# Nanobody design against a DUF86 domain protein from Candidatus Uhrbacteria

The target is a DUF86 domain-containing protein from Candidatus Uhrbacteria, and the binder is a nanobody.

Target sequence: MGNDQLYSDHIHEAIVNIKTFVAGMTYEQFMNDKKTYSAVLRELIVIGEAAKRLSEKFRQSHNTIPWHDVSGFRDKAVHDYAELNAAYIWETITRDLPLLERELGK

Starting binder sequence: QVQLVESGGGSVQAGGSLRLSCAASGTTLSKYYVGWFRQAPGKEREGVAALRPSRGRTYYADSVKGRFTVSLDNAKNTVYLQMNSLKPEDTALYYCAASKRKGFAVLDPESYDYWGQGTQVTVSA

Predicted starting complex, target first:
Amino acid sequence: MGNDQLYSDHIHEAIVNIKTFVAGMTYEQFMNDKKTYSAVLRELIVIGEAAKRLSEKFRQSHNTIPWHDVSGFRDKAVHDYAELNAAYIWETITRDLPLLERELGK
Amino acid sequence: QVQLVESGGGSVQAGGSLRLSCAASGTTLSKYYVGWFRQAPGKEREGVAALRPSRGRTYYADSVKGRFTVSLDNAKNTVYLQMNSLKPEDTALYYCAASKRKGFAVLDPESYDYWGQGTQVTVSA
Repeated sequence: MGNDQLYSDHIHEAIVNIKTFVAGMTYEQFMNDKKTYSAVLRELIVIGEAAKRLSEKFRQSHNTIPWHDVSGFRDKAVHDYAELNAAYIWETITRDLPLLERELGK
Repeated sequence: QVQLVESGGGSVQAGGSLRLSCAASGTTLSKYYVGWFRQAPGKEREGVAALRPSRGRTYYADSVKGRFTVSLDNAKNTVYLQMNSLKPEDTALYYCAASKRKGFAVLDPESYDYWGQGTQVTVSA
């Protein structure tokens, strides 16, 4: 049990923040807005870090979420920054995060 | 460009087994999420099983755990769904799907970009 509710709340809050940051933007606007890009990247790191801190029991109760890939974003941001680009970030926040949010709410 | 072709469907009595195949062309499945989905008449398409080969991870819907097994043959670039102890409720059109995306919900159809045309499985009482 530990702090699973805390980390789950961190994930939800970060998703809401990302939605707010990019509201009304096109991909072209996003890729040319370095401030928004950086803010979004930071929130994605928060999601990955929170995912790493969730208990095994919590992860098993949500076993259709590929937790290694969710938490791996934090590791990528720390160790493989050069592979992070605007297109990759945009696809993550517009296509993947909504699915994560939905799965977490089950 | 990426094409997925399912095969191995058919009719079987309850308790029987079938093995579905999903052969891919235009890409190497070992770098993808690969999922099996099914759709019964009048129902929504639902995720059955998924495989992340690069991480050695498999995922199953609760309704098929212990009965179905997903695997990849890298040499043939083909994913298999072994279906044992089949029930009439397993009757559906079965689809193979693939995506390079992280797909944060591996049994959700919205996680997948490429789809096969499906192969029919019919399980009689």

## The site

A structure prediction model generated both the structures and the binding outcomes on this page; none of them was measured. Binder residues are counted straight along the chain, not by an antibody numbering scheme.

The site on the target combined a loop (N63 to P66) with helical surfaces. Its greasy part included V70, F73, L97, L99 and L100. Around that lay charged residues: D69, E91, D96 and E103 were acidic, while K76, R95 and R102 were basic.

In the starting model, the binder's CDR3 did most of the work. F104 sat on V70, D96, L97 and L100, with A105 beside it on L99 and E103. R101 paired with D96, D113 with R95, and both D108 and E110 with R102. From CDR1 and CDR2, Y33, R52 and R55 reached D69. Each round below tested one replacement on the parent sequence, meaning the best design up to that point.

## Round 1: Y33L

Y33L, in CDR1, ranked better than the starting design and became the parent sequence. Y33 had packed against P66 and D69 of the target and hydrogen-bonded to D69. L33 kept no steady contact with the target, while the binder's F104 gained contact with D69. The contacts do not explain the gain, since the direct ones at this position disappeared.

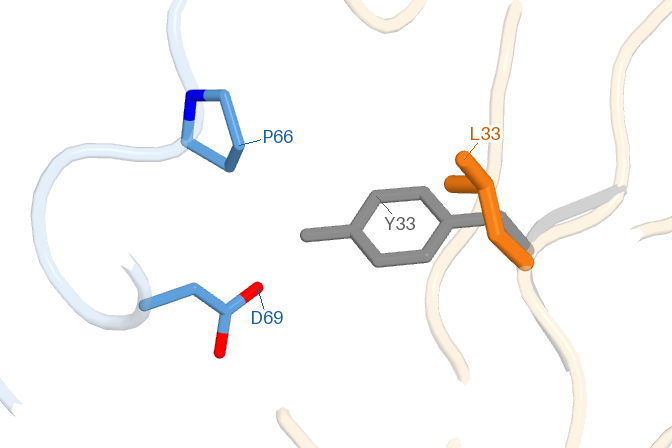
Close-up of Y33L near target residues P66 and D69, with the old side chain in gray, the new one in orange and the target in blue. Throughout, dashed lines are the polar contacts of just the one model drawn; the text goes by what most predictions agree on, which may be fewer bonds.

## Round 2: A105V

With A105V, in CDR3, computed binding went down by a large margin, and the parent sequence stayed as it was. A105 had rested on L99 and E103 of the target. With valine there, the model could not settle on a reliable placement for the binder. Valine is bulkier than alanine, so crowding is a possible cause, though no trustworthy contacts were left to check it against.

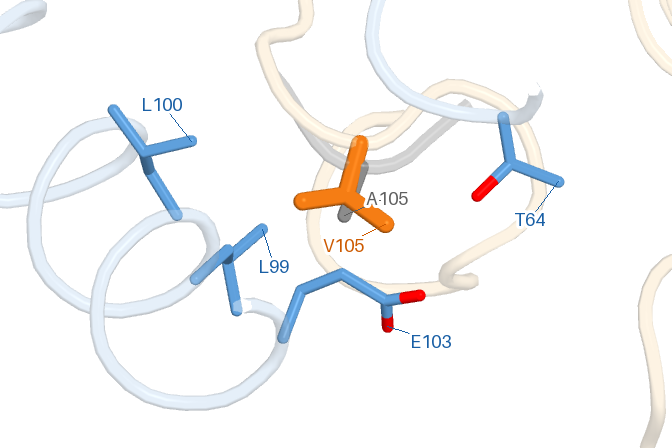
Close-up of A105V with target residues T64, L99, L100 and E103.

## Round 3: F104Y

F104Y was a far poorer predicted binder than the parent sequence, which was kept. F104 had lain against D69, V70, T92, D96, L97 and L100, a largely greasy patch of the target. Tyrosine keeps the aromatic ring but adds a polar hydroxyl, which probably suits such surroundings less well. The predicted complex was too uncertain to show where the new side chain would go.

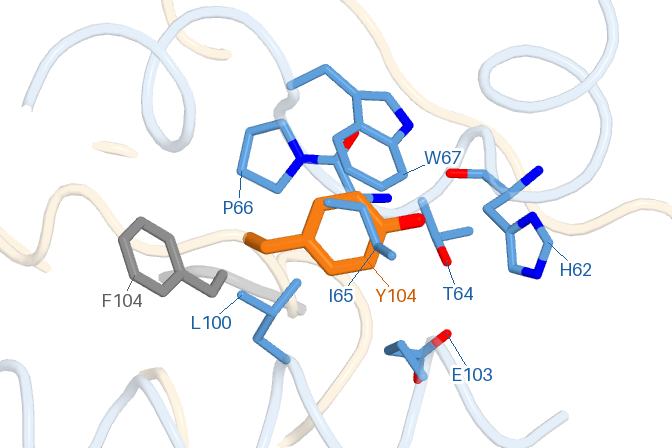
Close-up of F104Y laid onto the earlier design's pose, with target residues H62, T64, I65, P66, W67, L100 and E103.

## Round 4: F104I

The F104I replacement strongly underperformed in silico, so the parent sequence did not change. Isoleucine is as greasy as the site could ask for, but it lacks the flat aromatic ring that F104 had set against V70, L97 and L100. The loss of that ring is a plausible reason for the drop. Once again the model gave no dependable binding arrangement.

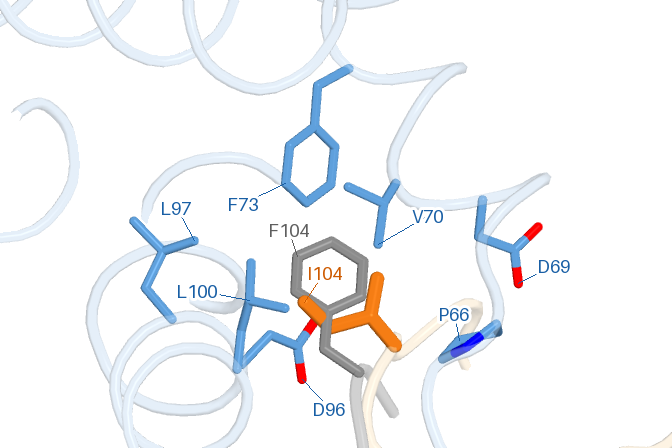
Close-up of F104I with target residues P66, D69, V70, F73, D96, L97 and L100.

## Round 5: F104L

F104L had a strongly negative predicted effect and was not carried forward. It replaced the same phenylalanine, with the same target neighbors, by another greasy side chain without a ring. The model lost confidence in the complex here too. This fits the idea that greasiness alone was not enough at position 104.

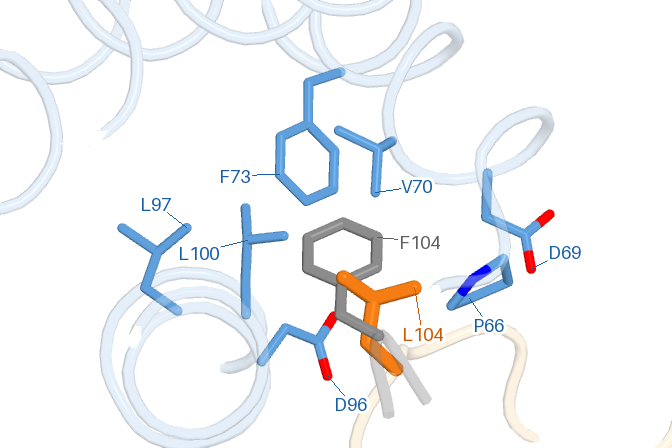
Close-up of F104L with target residues P66, D69, V70, F73, D96, L97 and L100.

## Round 6: A105N

A105N ranked far worse than the parent sequence, which stayed in place. The small, nonpolar A105 had touched L99 and E103 of the target. Asparagine is larger and polar, and either property could be at fault next to L99. The model offered no credible placement that would separate the two.

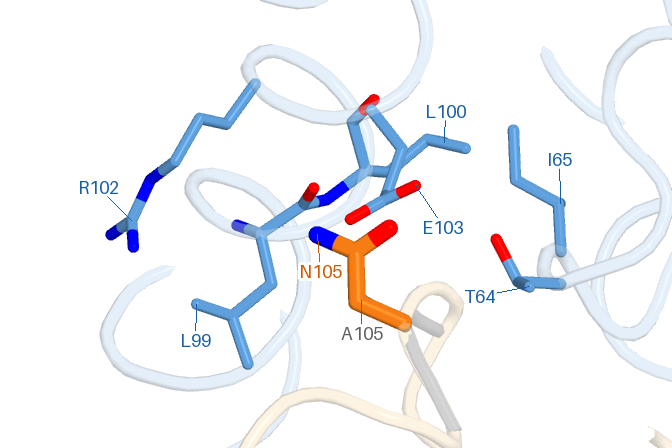
Close-up of A105N laid onto the earlier design's pose, with target residues T64, I65, L99, L100, R102 and E103.

## Round 7: E110D

E110D left computed binding about where it was, so the parent sequence was kept. Both E110 and D110 packed against L99 of the target and formed a salt bridge with R102. Elsewhere, the binder's K102 picked up contact with D69. The replacement preserved the negative charge, which probably accounts for the flat result.

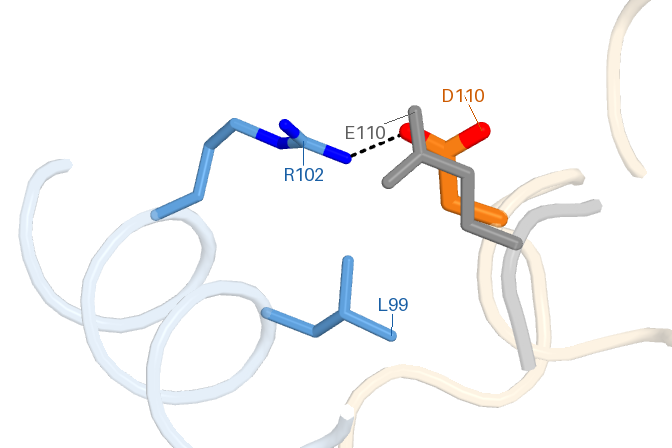
Close-up of E110D with target residues L99 and R102.

## Round 8: R101Y

R101Y sharply lowered computed binding, and the parent sequence was retained. R101 had made a salt bridge with D96 of the target and packed against E91 and R95, despite sharing a positive charge with R95. Tyrosine carries no positive charge to answer D96 or E91, which likely matters here. The resulting model was too unsure of itself to give usable contacts.

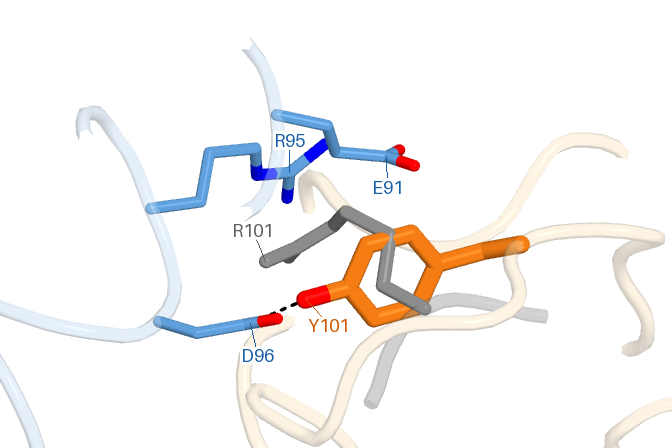
Close-up of R101Y with target residues E91, R95 and D96.

## Round 9: D108G

D108G was a much poorer predicted binder and was set aside. D108 had formed a salt bridge with R102 of the target, although it also sat near the like-charged E103. Glycine has no side chain with which to pair with R102, so the lost charge is a reasonable suspect. Glycine also makes a backbone more flexible, and this round could not tell the two effects apart.

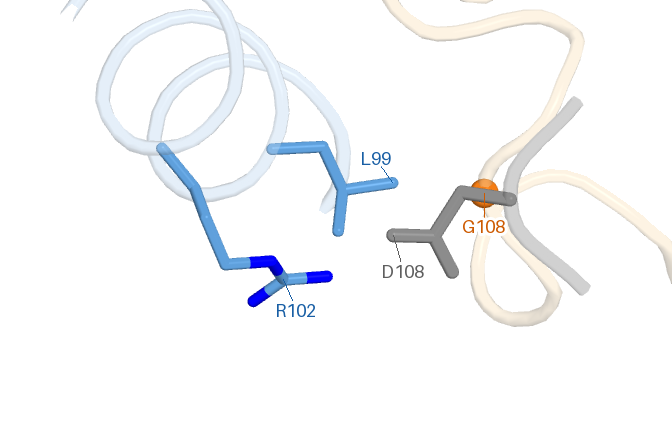
Close-up of D108G with target residues L99 and R102.

## Round 10: G103R

G103R, in CDR3, outperformed the parent sequence in silico and replaced it. G103 had made only marginal contact with P66 and D96 of the target. R103 formed salt bridges with E91 and D96 and packed along R95, even with a like charge close by. R101 moved off R95, packing on Y88 and hydrogen-bonding to its backbone, while K102 gained contact with D69. Added positive charge facing two acidic residues is the likeliest source of the gain.

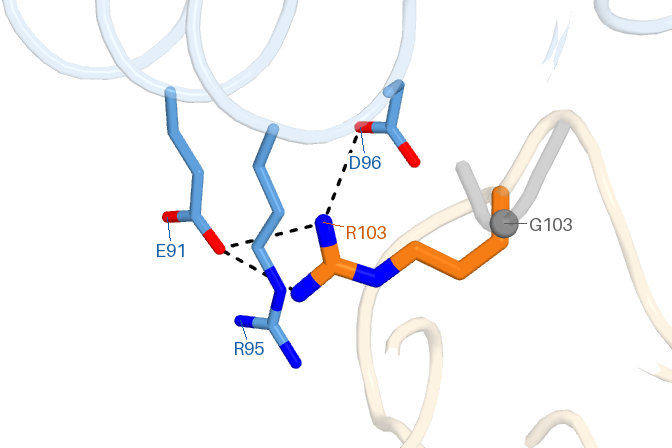
Close-up of G103R with target residues E91, R95 and D96.

## Round 11: K102S

K102S ranked far worse than the new parent sequence and was dropped. K102 had packed against D69 of the target and formed a salt bridge with it. Serine is short and uncharged, so it could not replace that pairing, which may explain the fall. The model did not produce a convincing complex.

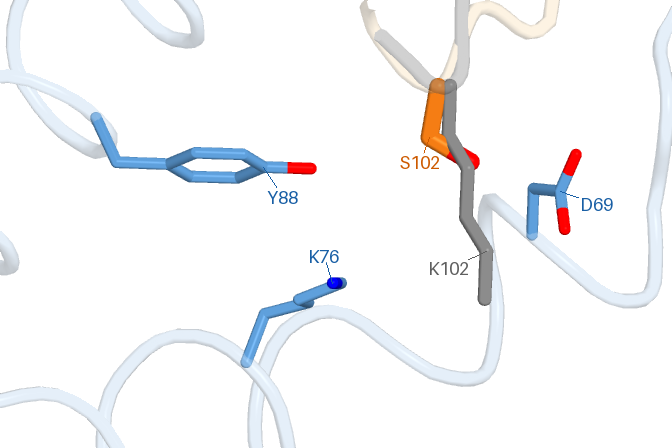
Close-up of K102S laid onto the earlier design's pose, with target residues D69, K76 and Y88.

## Round 12: D113Q

With D113Q the predicted effect was strongly negative, and the parent sequence held. D113 had made a salt bridge with R95 of the target. Glutamine is polar but neutral, so the attraction between opposite charges was gone, a likely cause of the loss. No reliable arrangement came out of the prediction.

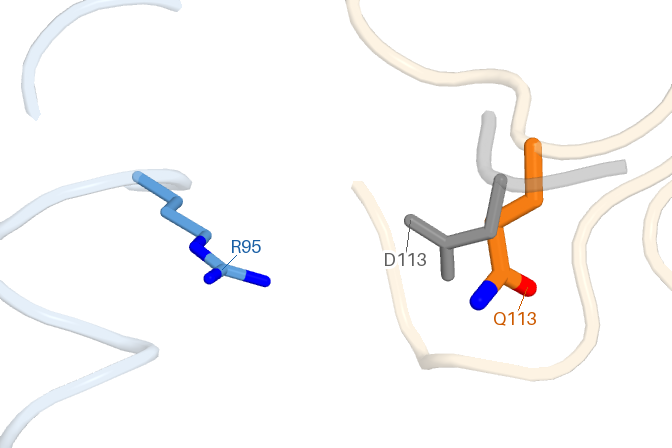
Close-up of D113Q with target residue R95.

## Round 13: A105V

A105V, now tested with R103 in place, raised computed binding by a large margin and became part of the parent sequence. V105 kept the contacts of A105 with L99 and E103 of the target and added L100. D108 was no longer close to the like-charged E103, while R101 lost its hydrogen bond to the backbone of Y88. Extra greasy surface against the leucines probably helped. The same replacement had failed on the parent with G103, so its benefit seems to depend on the surrounding sequence; the contacts do not show how.

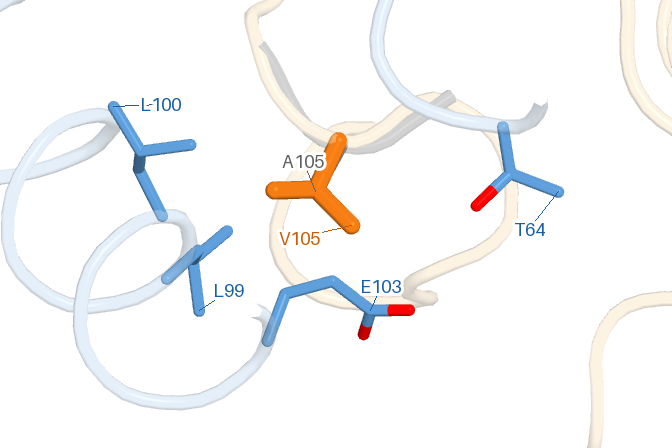
Close-up of A105V with target residues T64, L99, L100 and E103.

## Round 14: F104Y

F104Y, retried in the updated parent, again ranked far worse and was not kept. F104 had packed against V70, F73, T92, D96, L97 and L100 of the target, and its backbone had hydrogen-bonded to D96. This time the new residue's contacts could be read: Y104 stayed on V70, F73 and D96 and touched D69, but lost T92, L97, L100 and the backbone bond. R55 also came away from H68. The added hydroxyl probably fitted poorly beside the leucines.

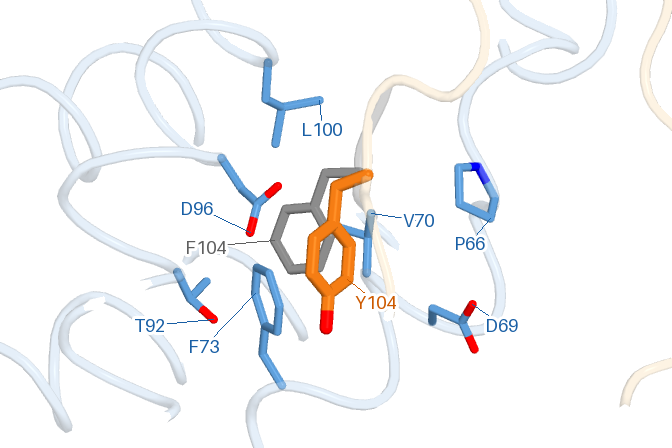
Close-up of F104Y with target residues P66, D69, V70, F73, T92, D96 and L100.

## Round 15: V105I

V105I was a poorer predicted binder, by a plain margin, and the parent sequence kept its valine. I105 held on to L99, L100 and E103 of the target and added I65. Meanwhile V106 lost its packing and backbone hydrogen bond with T64, and R55 lost H68. The larger side chain may have cost more at its neighbors than it gained for itself.

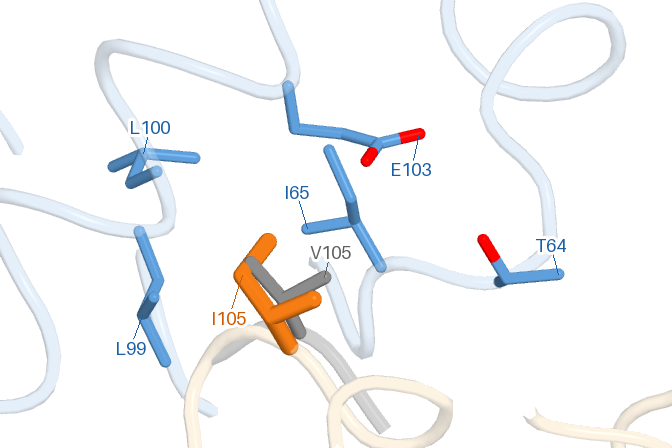
Close-up of V105I with target residues T64, I65, L99, L100 and E103.

## Round 16: F104R

F104R sent computed binding down steeply and was rejected. It put a long, positively charged side chain where F104 had covered V70, F73, L97 and L100 of the target. D96 lies nearby and is acidic, but the patch is otherwise mostly greasy, which probably made the charge a bad match. The model had no firm placement for the complex.

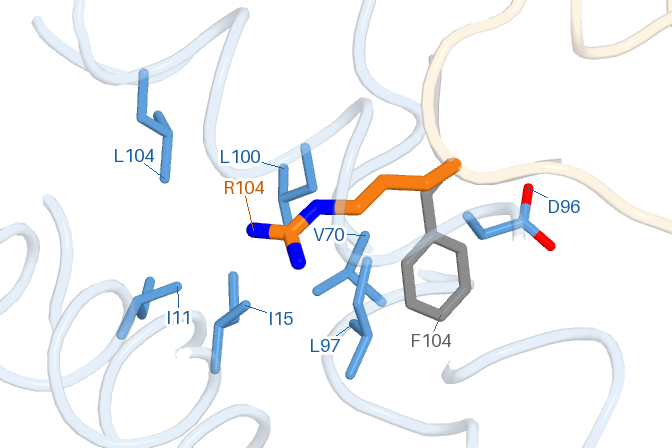
Close-up of F104R laid onto the earlier design's pose, with target residues I11, I15, V70, D96, L97, L100 and L104.

## Round 17: R101D

R101D greatly underperformed the parent sequence, which was kept. In this parent, R101 packed on Y88 and E91 of the target and formed a salt bridge with E91. Aspartate reversed the charge, setting negative against negative, so repulsion is the likely trouble. The predicted complex lost its credibility.

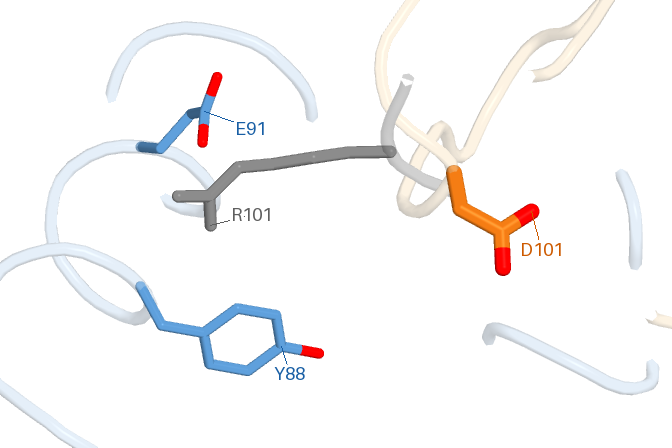
Close-up of R101D with target residues Y88 and E91.

## Round 18: D113T

D113T ranked far worse, leaving the parent sequence unchanged. The salt bridge between D113 and R95 of the target disappeared, and T113 made only faint contact with that arginine. Like glutamine before it, threonine is neutral, which again points to the missing negative charge.

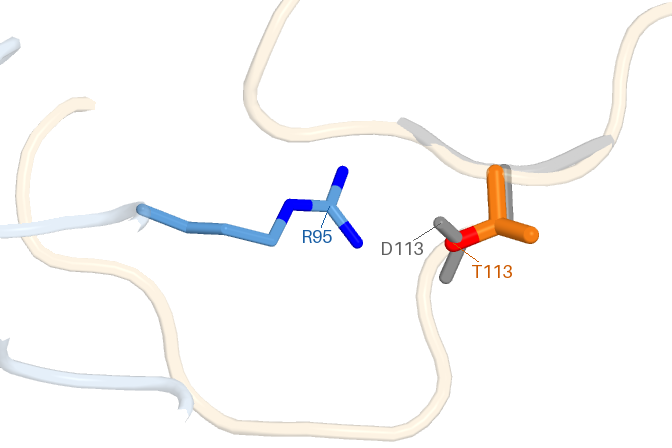
Close-up of D113T with target residue R95.

## Round 19: F104V

F104V had a large negative predicted effect and was not adopted. Valine is greasy but smaller than phenylalanine and has no ring, so it probably could not cover the patch from V70 to L100 of the target as F104 had. The model gave no trustworthy pose to confirm this.

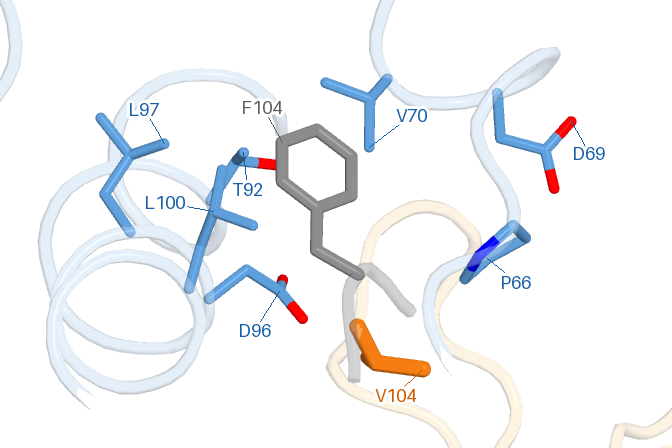
Close-up of F104V laid onto the earlier design's pose, with target residues P66, D69, V70, T92, D96, L97 and L100.

## The resulting design

The best design was the parent left by round 13, which carries Y33L/G103R/A105V. It ranked far better than the starting sequence, and its interface was predicted with confidence.

Final binder sequence: QVQLVESGGGSVQAGGSLRLSCAASGTTLSKYLVGWFRQAPGKEREGVAALRPSRGRTYYADSVKGRFTVSLDNAKNTVYLQMNSLKPEDTALYYCAASKRKRFVVLDPESYDYWGQGTQVTVSA

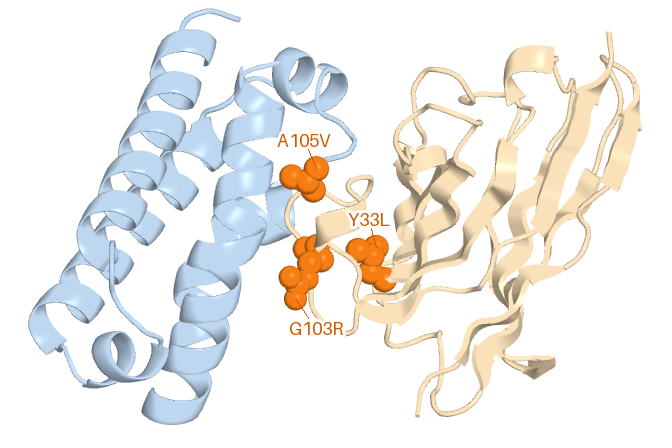
The whole final complex, with the target in pale blue, the binder in pale orange and the side chains that differ from the start as orange spheres.

## What this target wants from a binder

The predictions favor a CDR3 with a greasy center and charged flanks. At the center, position 104 should stay phenylalanine. Isoleucine, leucine and valine lacked the ring, tyrosine added a hydroxyl and arginine added a charge, and all fell far behind. The patch around V70, F73, L97 and L100 appears to want a side chain that is both aromatic and fully nonpolar.

Next to it, position 105 favors a modest, nonpolar side chain against L99 and L100. Valine was the best choice once R103 was present, but it failed without R103. Isoleucine was worse than valine, and asparagine failed in the earlier background. Size and polarity both call for care here.

The acidic residues D69, E91 and D96 favor positive charge from the binder. R101 did not tolerate tyrosine or aspartate, K102 did not tolerate serine, and arginine at 103 improved on glycine. The basic residues R95 and R102 favor negative charge. D113 faces R95, and neither neutral replacement worked. At 110, facing R102, glutamate and aspartate served about equally well. D108 also pairs with R102, but only glycine was tried there, so the need for charge is less certain.

Position 33 is the least understood. Leucine ranked better than tyrosine despite losing its contacts, so a direct hydrogen bond to D69 from there does not seem to be required. Above all, the predictions advise against removing or reversing the charges that face the target's own, and against putting polar or charged groups into the greasy center. A replacement that failed in one background may also deserve a second test after a neighbor changes, as A105V showed.